Student: The target is a bacterial MIP18 family-like domain-containing protein: MSDNTNPLPQDDPGDLEAAVIDVLRSCYDPEIPVNIYDLGLIYEVRIDAGDQAYIRMTLTSPMCPVAESLPVEIETKIRDIAGISDVTVEVVWDPPWTPEMMSEDARLELNMF

The starting design is an 89-residue minibinder: SSRRERERREREEAYRQMREFLGLAEEFYSELKERGLIGEYEAEFRAHLDRMERVLEEFERDGRNAREFLYRAGAEMRALILLYIRANR

In silico complex, binder last:
């Protein structure tokens, strides 16, 4: 009865989603010095079956220098989150990213008006 | 067959993406000019726009190698996005 007396919560999608978003805020475009979440590159974050992360994202263009490396970085970091059993990162090109997708904080950080 | 359908869908999607890139790039150009921000970037911006237009025209005539054409248009769009950000600083 006491062999598992202090288990950590598992399969709490709200906590896992927040952790995923925190990871996304730690990832950057190498030429635009704003994290990719505030840059507006993340179209969907979802936790399936309570513990499987799905990310649908884009890049500023198909020929972005990070097109091959950023999705791998994201997958690796999210897979390291305790409680995540699997990760899928889908890169899409529709709709295309536009500067209007940046958060207000991102626009201010880039000094855009 | 399903191969021919897949190839048609790929061509149509590439065309749609390139048209969308060009439309957005034209909007960026118009916005920067209207706001008086284009400045020293106008010639470079126009050159990238002109290259995107030529890419799309060539694709309309050829219709093959959709991935190559999308690569070329995407490279121009990336350059335009970076110019847009710099012009807005």
């Amino acid at each position: 009865m006491s062999d598992n007396t202090n288990p950590l919560p598992q399969d709490d999608p709200g906590d896992l989603e927040a952790a995923v978003i925190d990871v996304l805020r730690s990832c950057y475009d190498p030429e635009i010095p704003v994290n990719i979440y505030d840059l507006g590159l993340i179209y969907e974050v979802r936790i399936d079956a309570g513990d499987q992360a799905y990310i649908r994202m884009t890049l500023t263009s198909p020929m972005c220098p990070v097109a091959e490396s950023l999705p791998v970085e994201i997958e690796t970091k999210i897979r390291d989150i305790a409680g995540i059993s699997d990760v899928t990162v889908e890169v899409v090109w529709d709709p295309p990213w536009t500067p209007e997708m940046m958060s207000e904080d991102a626009r201010l950080e880039l000094n855009m008006f | 067959s399903s191969r021919r359908e897949r190839e048609r869908r790929e061509r149509e999607e590439a065309y749609r993406q390139m048209r969308e890139f060009l439309g957005l790039a034209e909007e960026f150009y118009s916005e920067l000019k209207e706001r008086g921000l284009i400045g020293e970037y106008e010639a470079e911006f126009r050159a990238h726009l002109d290259r995107m237009e030529r890419v799309l025209e060539e694709f309309e005539r050829d219709g093959r190698n959709a991935r190559e054409f999308l690569y070329r248009a995407g490279a121009e769009m990336r350059a335009l996005i970076l110019l847009y950000i710099r012009a807005n600083r």

Where do they meet?

Tutor: Mostly on target loops. The binder's first helix lies against target P62, P96, T98 and P99. Its third helix meets the target's acidic D29 and E31, the stretch from T60 to C64, and the hydrophobic I32, W97 and M112. All structures and changes in binding here are predictions, not measurements. Each round compares one mutation with the baseline, the best design so far.

Student: Binder L24 rests on target T98. How does L24R change affinity?

Tutor: It is predicted to stay about the same, so L24 is kept. The arginine still touches T98 and adds a salt bridge to target E100, with small contact shifts elsewhere. The bridge may only repay the cost of taking its charges out of water.

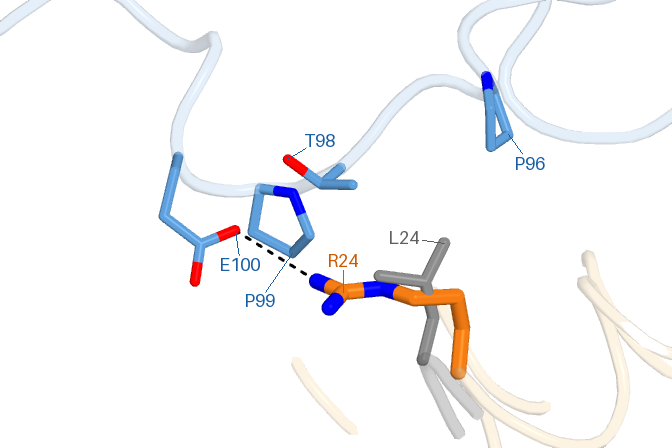
L24R beside target T98 and E100, with the old side chain gray, the new one orange and target residues blue. These views use one predicted model apiece and draw its polar contacts as dashes; the text goes by what most predictions agree on, which may be fewer bonds.

Student: Binder R78 forms salt bridges with target D29 and E31, hydrogen-bonds to T60 and touches C64. Is R78I a gain, a loss or neutral?

Tutor: A predicted loss, with no reliable placement of the binder. Isoleucine offers neither charge nor a side-chain hydrogen bond, which this acidic patch probably needs.

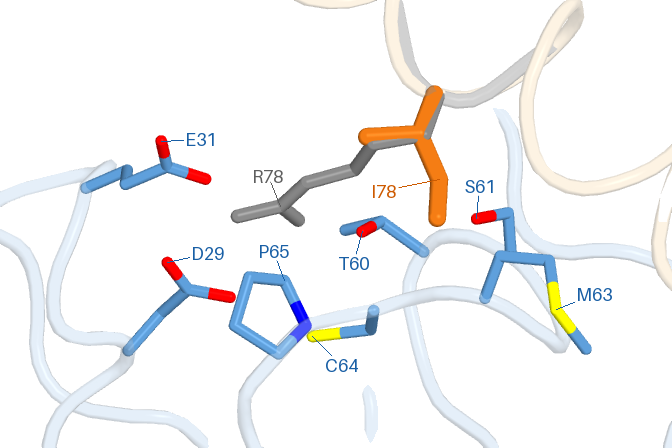
R78I laid onto the baseline's pose, near target D29, E31, T60 and C64.

Student: Binder Y84 lies against target P99 and M112. Does Y84L leave binding intact?

Tutor: No, it is expected to impair binding, and the variant's position is uncertain. Leucine is hydrophobic too, but may lack the reach and flat face that let the ring span both partners.

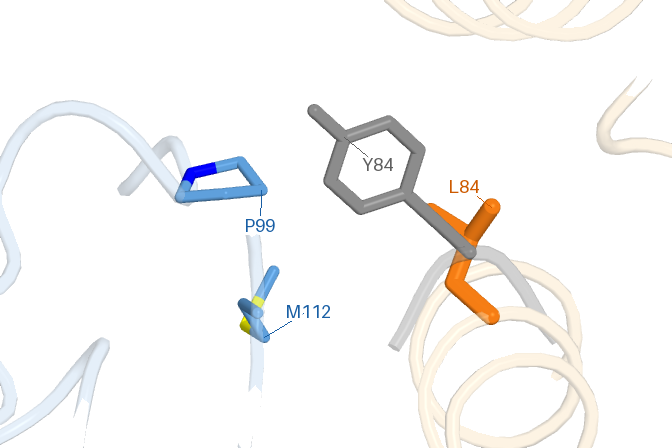
Y84L laid onto the baseline's pose, beside target P99 and M112.

Student: Binder Q17, in the first helix, only grazes target W93. What does Q17L do to affinity?

Tutor: It raises predicted affinity greatly, and this variant becomes the baseline. L17 packs against W93, although binder A75 loses touch with target M63. A nonpolar side chain probably suits the broad tryptophan ring better than a polar amide does.

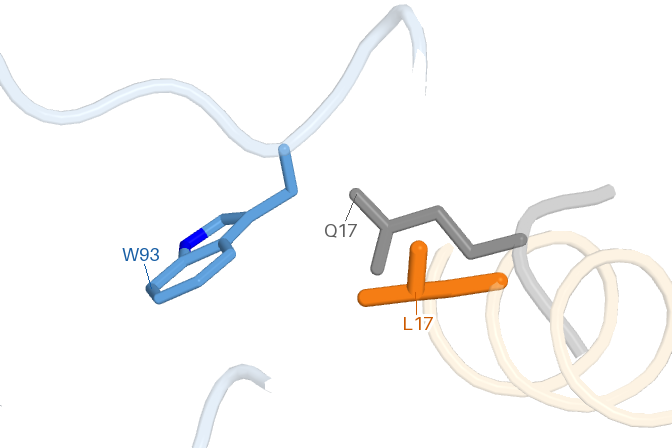
Q17L beside target W93.

Student: Binder M77, in the third helix, sits against target S61. How would you label M77R?

Tutor: A large predicted loss. No dependable pose emerges, but a long, charged side chain may be hard to accommodate so close to the target loop.

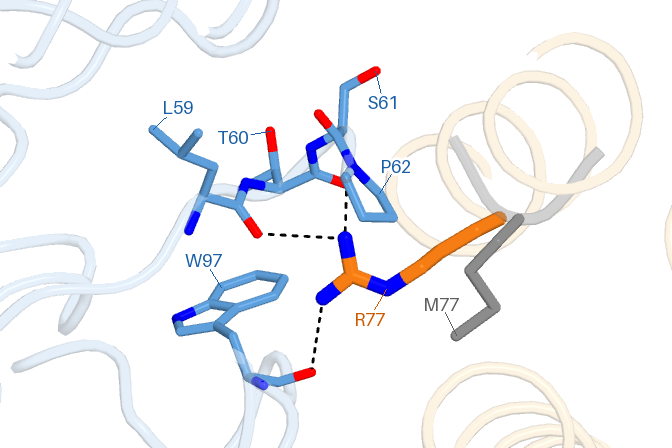
M77R near target T60, S61, P62 and W97.

Student: Binder E20 touches target P96 and lies near D94, another negative charge. Does binding survive E20A?

Tutor: Yes, essentially untouched in the prediction, so E20 stays. Alanine removes the like-charge pairing but hardly reaches P96. Less repulsion and less packing may cancel, or neither may matter much.

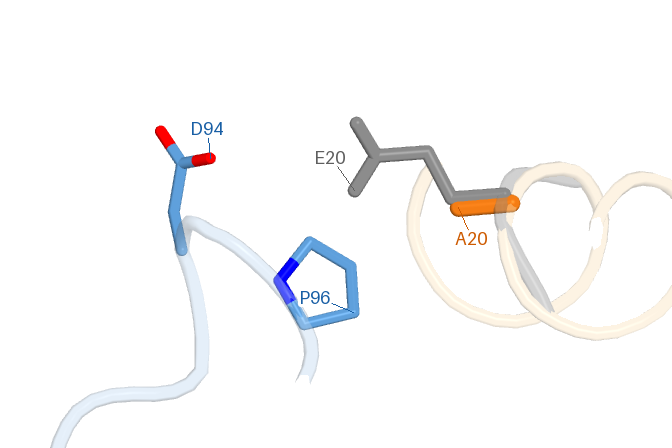
E20A beside target D94 and P96.

Student: Binder F21 packs against target P62. How does F21W affect affinity?

Tutor: It lowers computed affinity. Tryptophan also meets P62, so the contacts don't explain the drop. The larger ring may simply fit less comfortably.

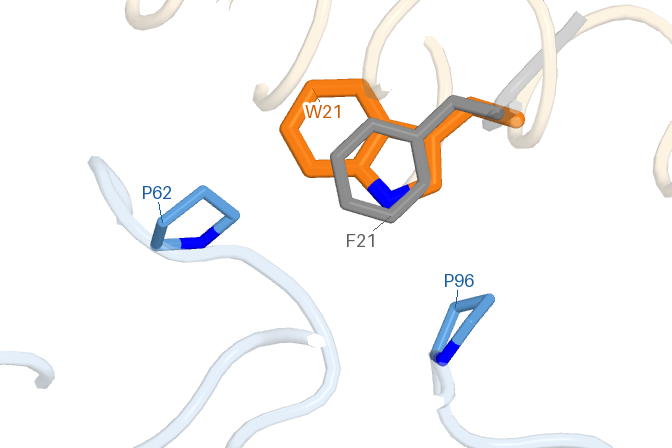
F21W with target P62 and P96.

Student: Binder I81 contacts target T60 and W97. Gain, loss or neutral for I81L?

Tutor: A loss, predicted to be large. Leucine keeps W97 but loses T60. The two side chains are the same size and branch at different atoms, which suggests that this spot selects for shape as well as hydrophobicity.

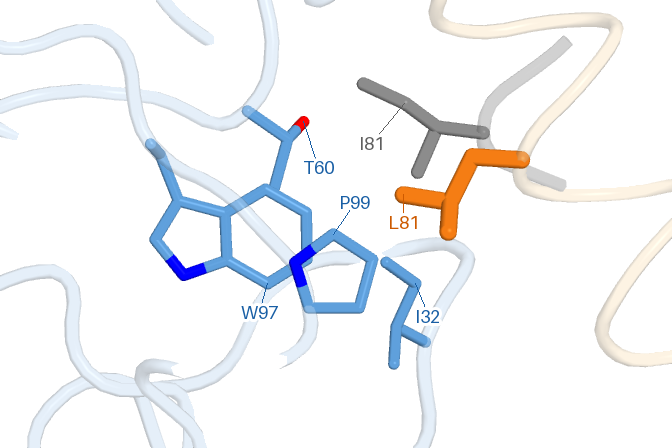
I81L among target I32, T60, W97 and P99.

Student: Binder G74 makes a backbone hydrogen bond to target S61. Does G74N preserve binding?

Tutor: No, modelled binding is far worse, and the binder has no convincing placement. Having no side chain probably lets glycine bring the helix close to the target loop, and asparagine would crowd that approach.

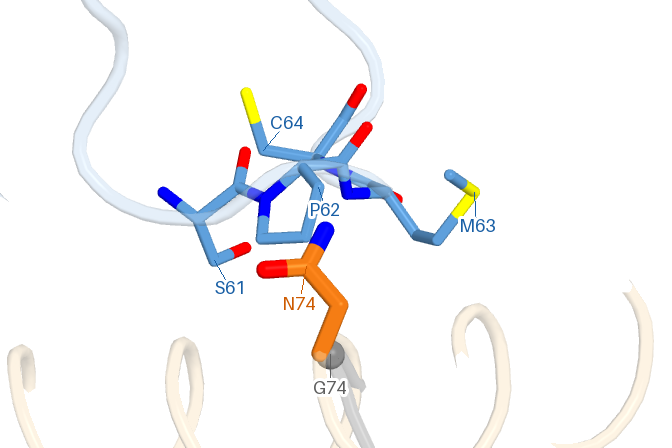
G74N laid onto the baseline's pose, against target S61 through C64.

Student: Binder R78 bridges to target D29 and E31 in this baseline too, packing against E31 and hydrogen-bonding to T60. How does R78L change affinity?

Tutor: Predicted affinity falls sharply, and the pose is unresolved. As with isoleucine, a hydrocarbon side chain apparently cannot stand in for arginine's charged and polar contacts.

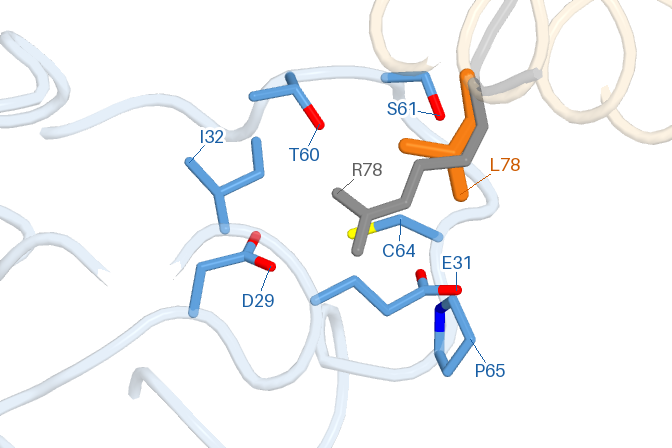
R78L laid onto the baseline's pose, near target D29, E31 and T60.

Student: Binder R89, at the chain's end, brushes target L110, N111 and F113. Which label fits R89P?

Tutor: A predicted loss. Proline packs against N111, binder R67 and L70 gain target M63, and binder I85 gains target L110, while binder N88 loses target M112. Proline's rigid backbone may disturb the helix end, though the contacts don't settle the cause. Extra contacts need not make a better design.

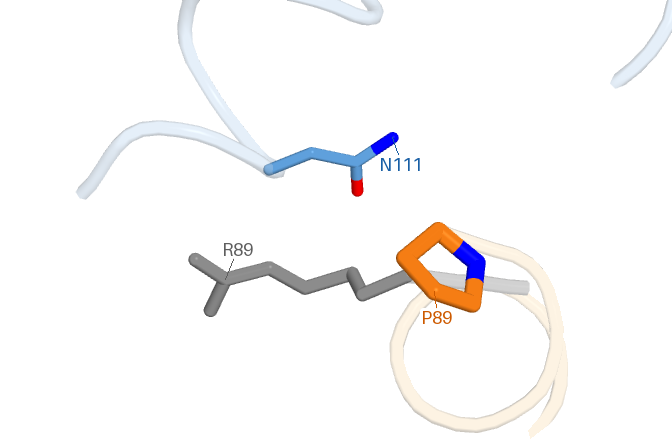
R89P beside target N111, with the old binder laid onto the new pose.

Student: Binder R35 just reaches target F113. Does binding hold with R35K?

Tutor: Yes, it is computed to be about the same, and the baseline stands. Lysine has no lasting target contact, while binder I85 picks up target L110. The arginine's glancing touch probably contributes little.

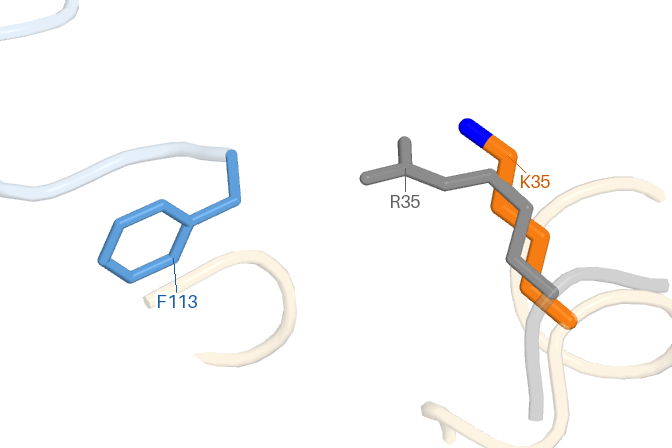
R35K near target F113.

Student: Binder I85 rests against target I32. What happens to affinity with I85R?

Tutor: It is expected to drop steeply, and no trustworthy pose is available. The likely trouble is a charge placed among hydrophobic target residues, where it would lose water without finding a partner.

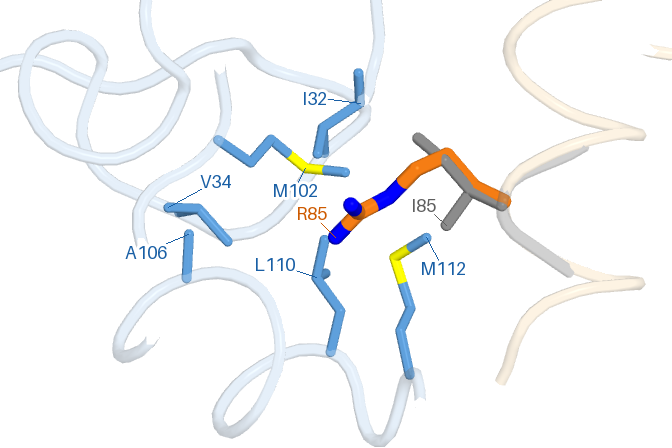
I85R laid onto the baseline's pose, near target I32, L110 and M112.

Student: Back at binder G74, with its backbone bond to target S61, is G74L a gain, a loss or neutral?

Tutor: A large predicted loss, again without a settled pose. Polar asparagine and nonpolar leucine both fare badly, which points to a lack of room.

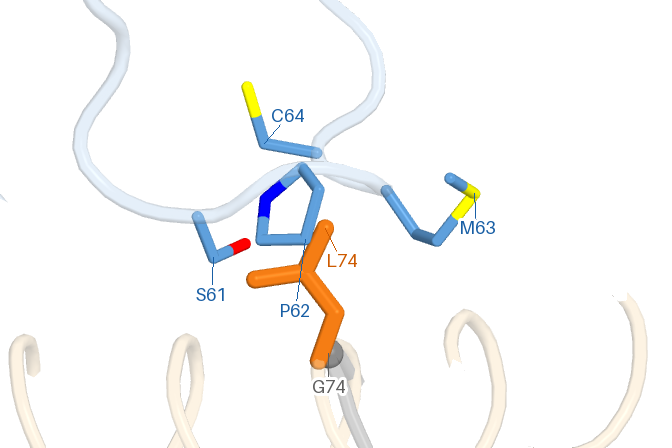
G74L laid onto the baseline's pose, against target S61 through C64.

Student: Binder L17 lies on target W93. Does L17E leave binding intact?

Tutor: No, predicted binding suffers badly, and the binder cannot be placed with confidence. Leucine outranks both glutamine and glutamate here, consistent with W93 favoring a nonpolar neighbor.

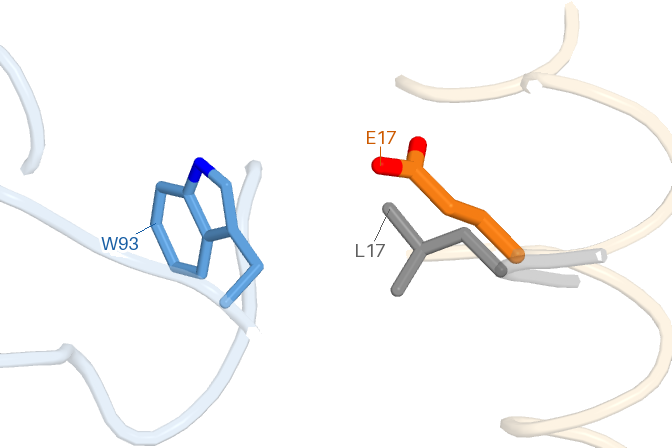
L17E beside target W93.

Student: Binder E20 still sits on target P96, near the like charge of D94. How does E20Y change affinity?

Tutor: It lowers modelled affinity. Tyrosine keeps the P96 contact and removes the charge. Alanine also removes the charge, without a penalty, so the ring's bulk is the likelier problem.

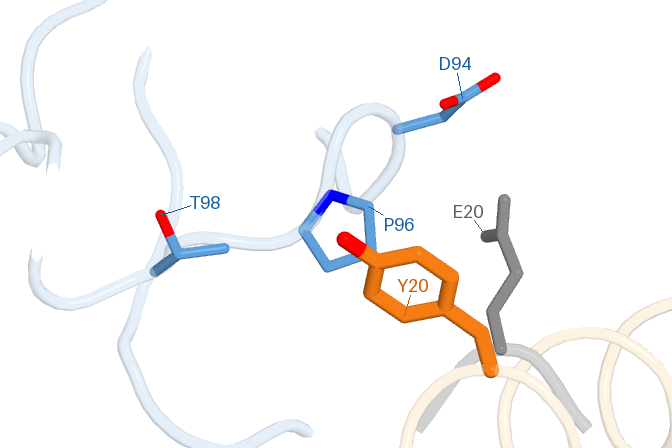
E20Y near target D94, P96 and T98.

Student: Binder I38 is in a loop and makes no consistent contact with the target. How would you classify I38V?

Tutor: Neutral in the prediction, so I38 remains. Valine also stays clear of the target, though binder R67 gains a contact with target M63. A small trim away from the interface seems to matter little.

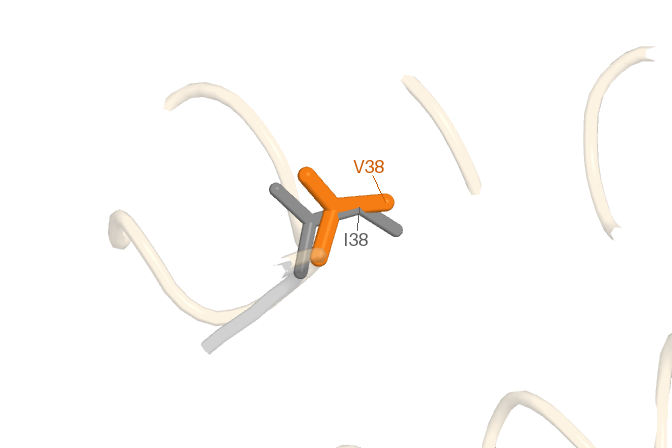
I38V, with no target residue close enough to draw.

Student: Binder F28 packs against target P99. Is binding preserved with F28W?

Tutor: Yes, and it is predicted to improve, so W28 joins the baseline. It still meets P99. Elsewhere, binder M18 gains target P62, binder R67 and L70 gain target M63, and binder E20 is no longer close to target D94. The broader ring may cover the proline better and subtly reseat the binder.

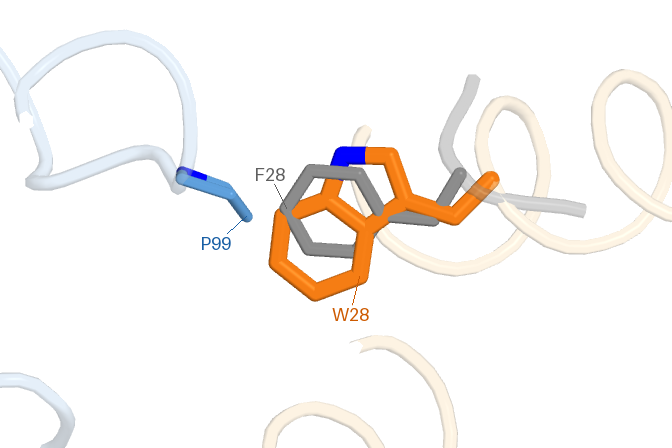
F28W beside target P99.

Student: Binder M77 leans on target S61. How does M77H change affinity?

Tutor: It raises predicted affinity, and H77 is carried forward. Histidine only skims target T60, while binder R78 now packs against S61. Those contacts don't fully explain the gain. A compact, mostly uncharged ring may fit where arginine does not, and leave its neighbor more room than methionine does.

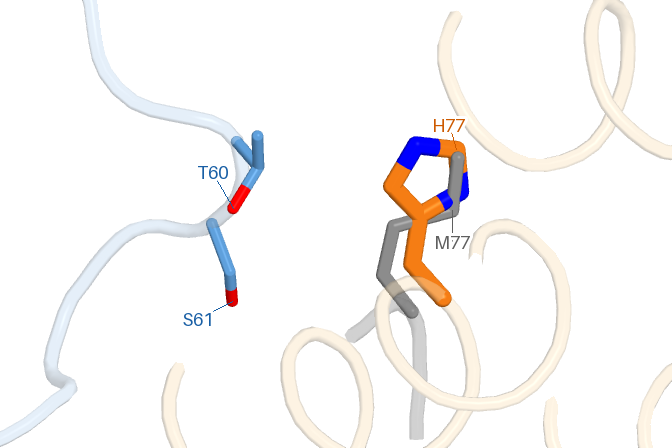
M77H beside target T60 and S61.

Student: Which design comes out best overall?

Tutor: The one carrying Q17L, F28W and M77H: SSRRERERREREEAYRLMREFLGLAEEWYSELKERGLIGEYEAEFRAHLDRMERVLEEFERDGRNAREFLYRAGAEHRALILLYIRANR

It is predicted to bind far better than the start, and its interface is modelled with confidence.

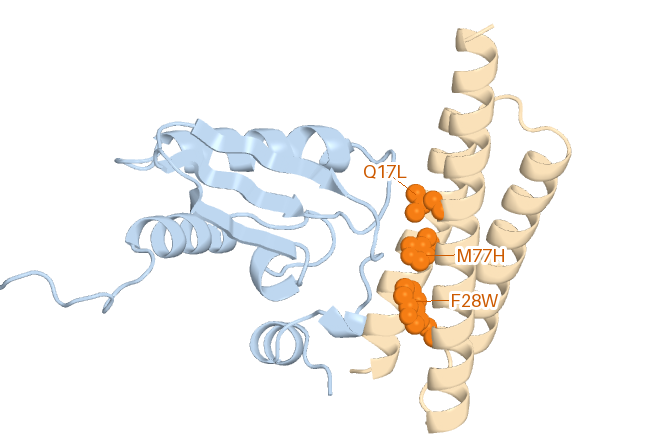
The whole final complex, with the target pale blue, the binder pale orange and side chains that differ from the start as orange spheres.

Student: What does this target want from a binder?

Tutor: On the binder's first helix, the predictions favor nonpolar side chains matched to the target's rings: leucine at 17 against W93, tryptophan at 28 against P99, and phenylalanine at 21 near P62 and P96. Size has to be judged site by site, since the same phenylalanine-to-tryptophan swap helps at 28 and hurts at 21.

On the third helix, they favor glycine at 74 for a close approach to target S61, histidine at 77, and arginine at 78 for the acidic patch around target E31. Further along, they favor isoleucine at 81 against target T60 and W97, tyrosine at 84 on target P99, and isoleucine at 85 among target I32, L110 and M112.

They argue against glutamate at binder position 17, arginine at 77 or 85, added bulk at 74, a hydrocarbon side chain at 78, leucine at 81 or 84, tyrosine at 20 and proline at 89. Adding a salt bridge at 24 or removing a like charge at 20 brings no clear predicted benefit, so the priority is to keep R78 and fit the hydrophobic side chains closely to the target's shape.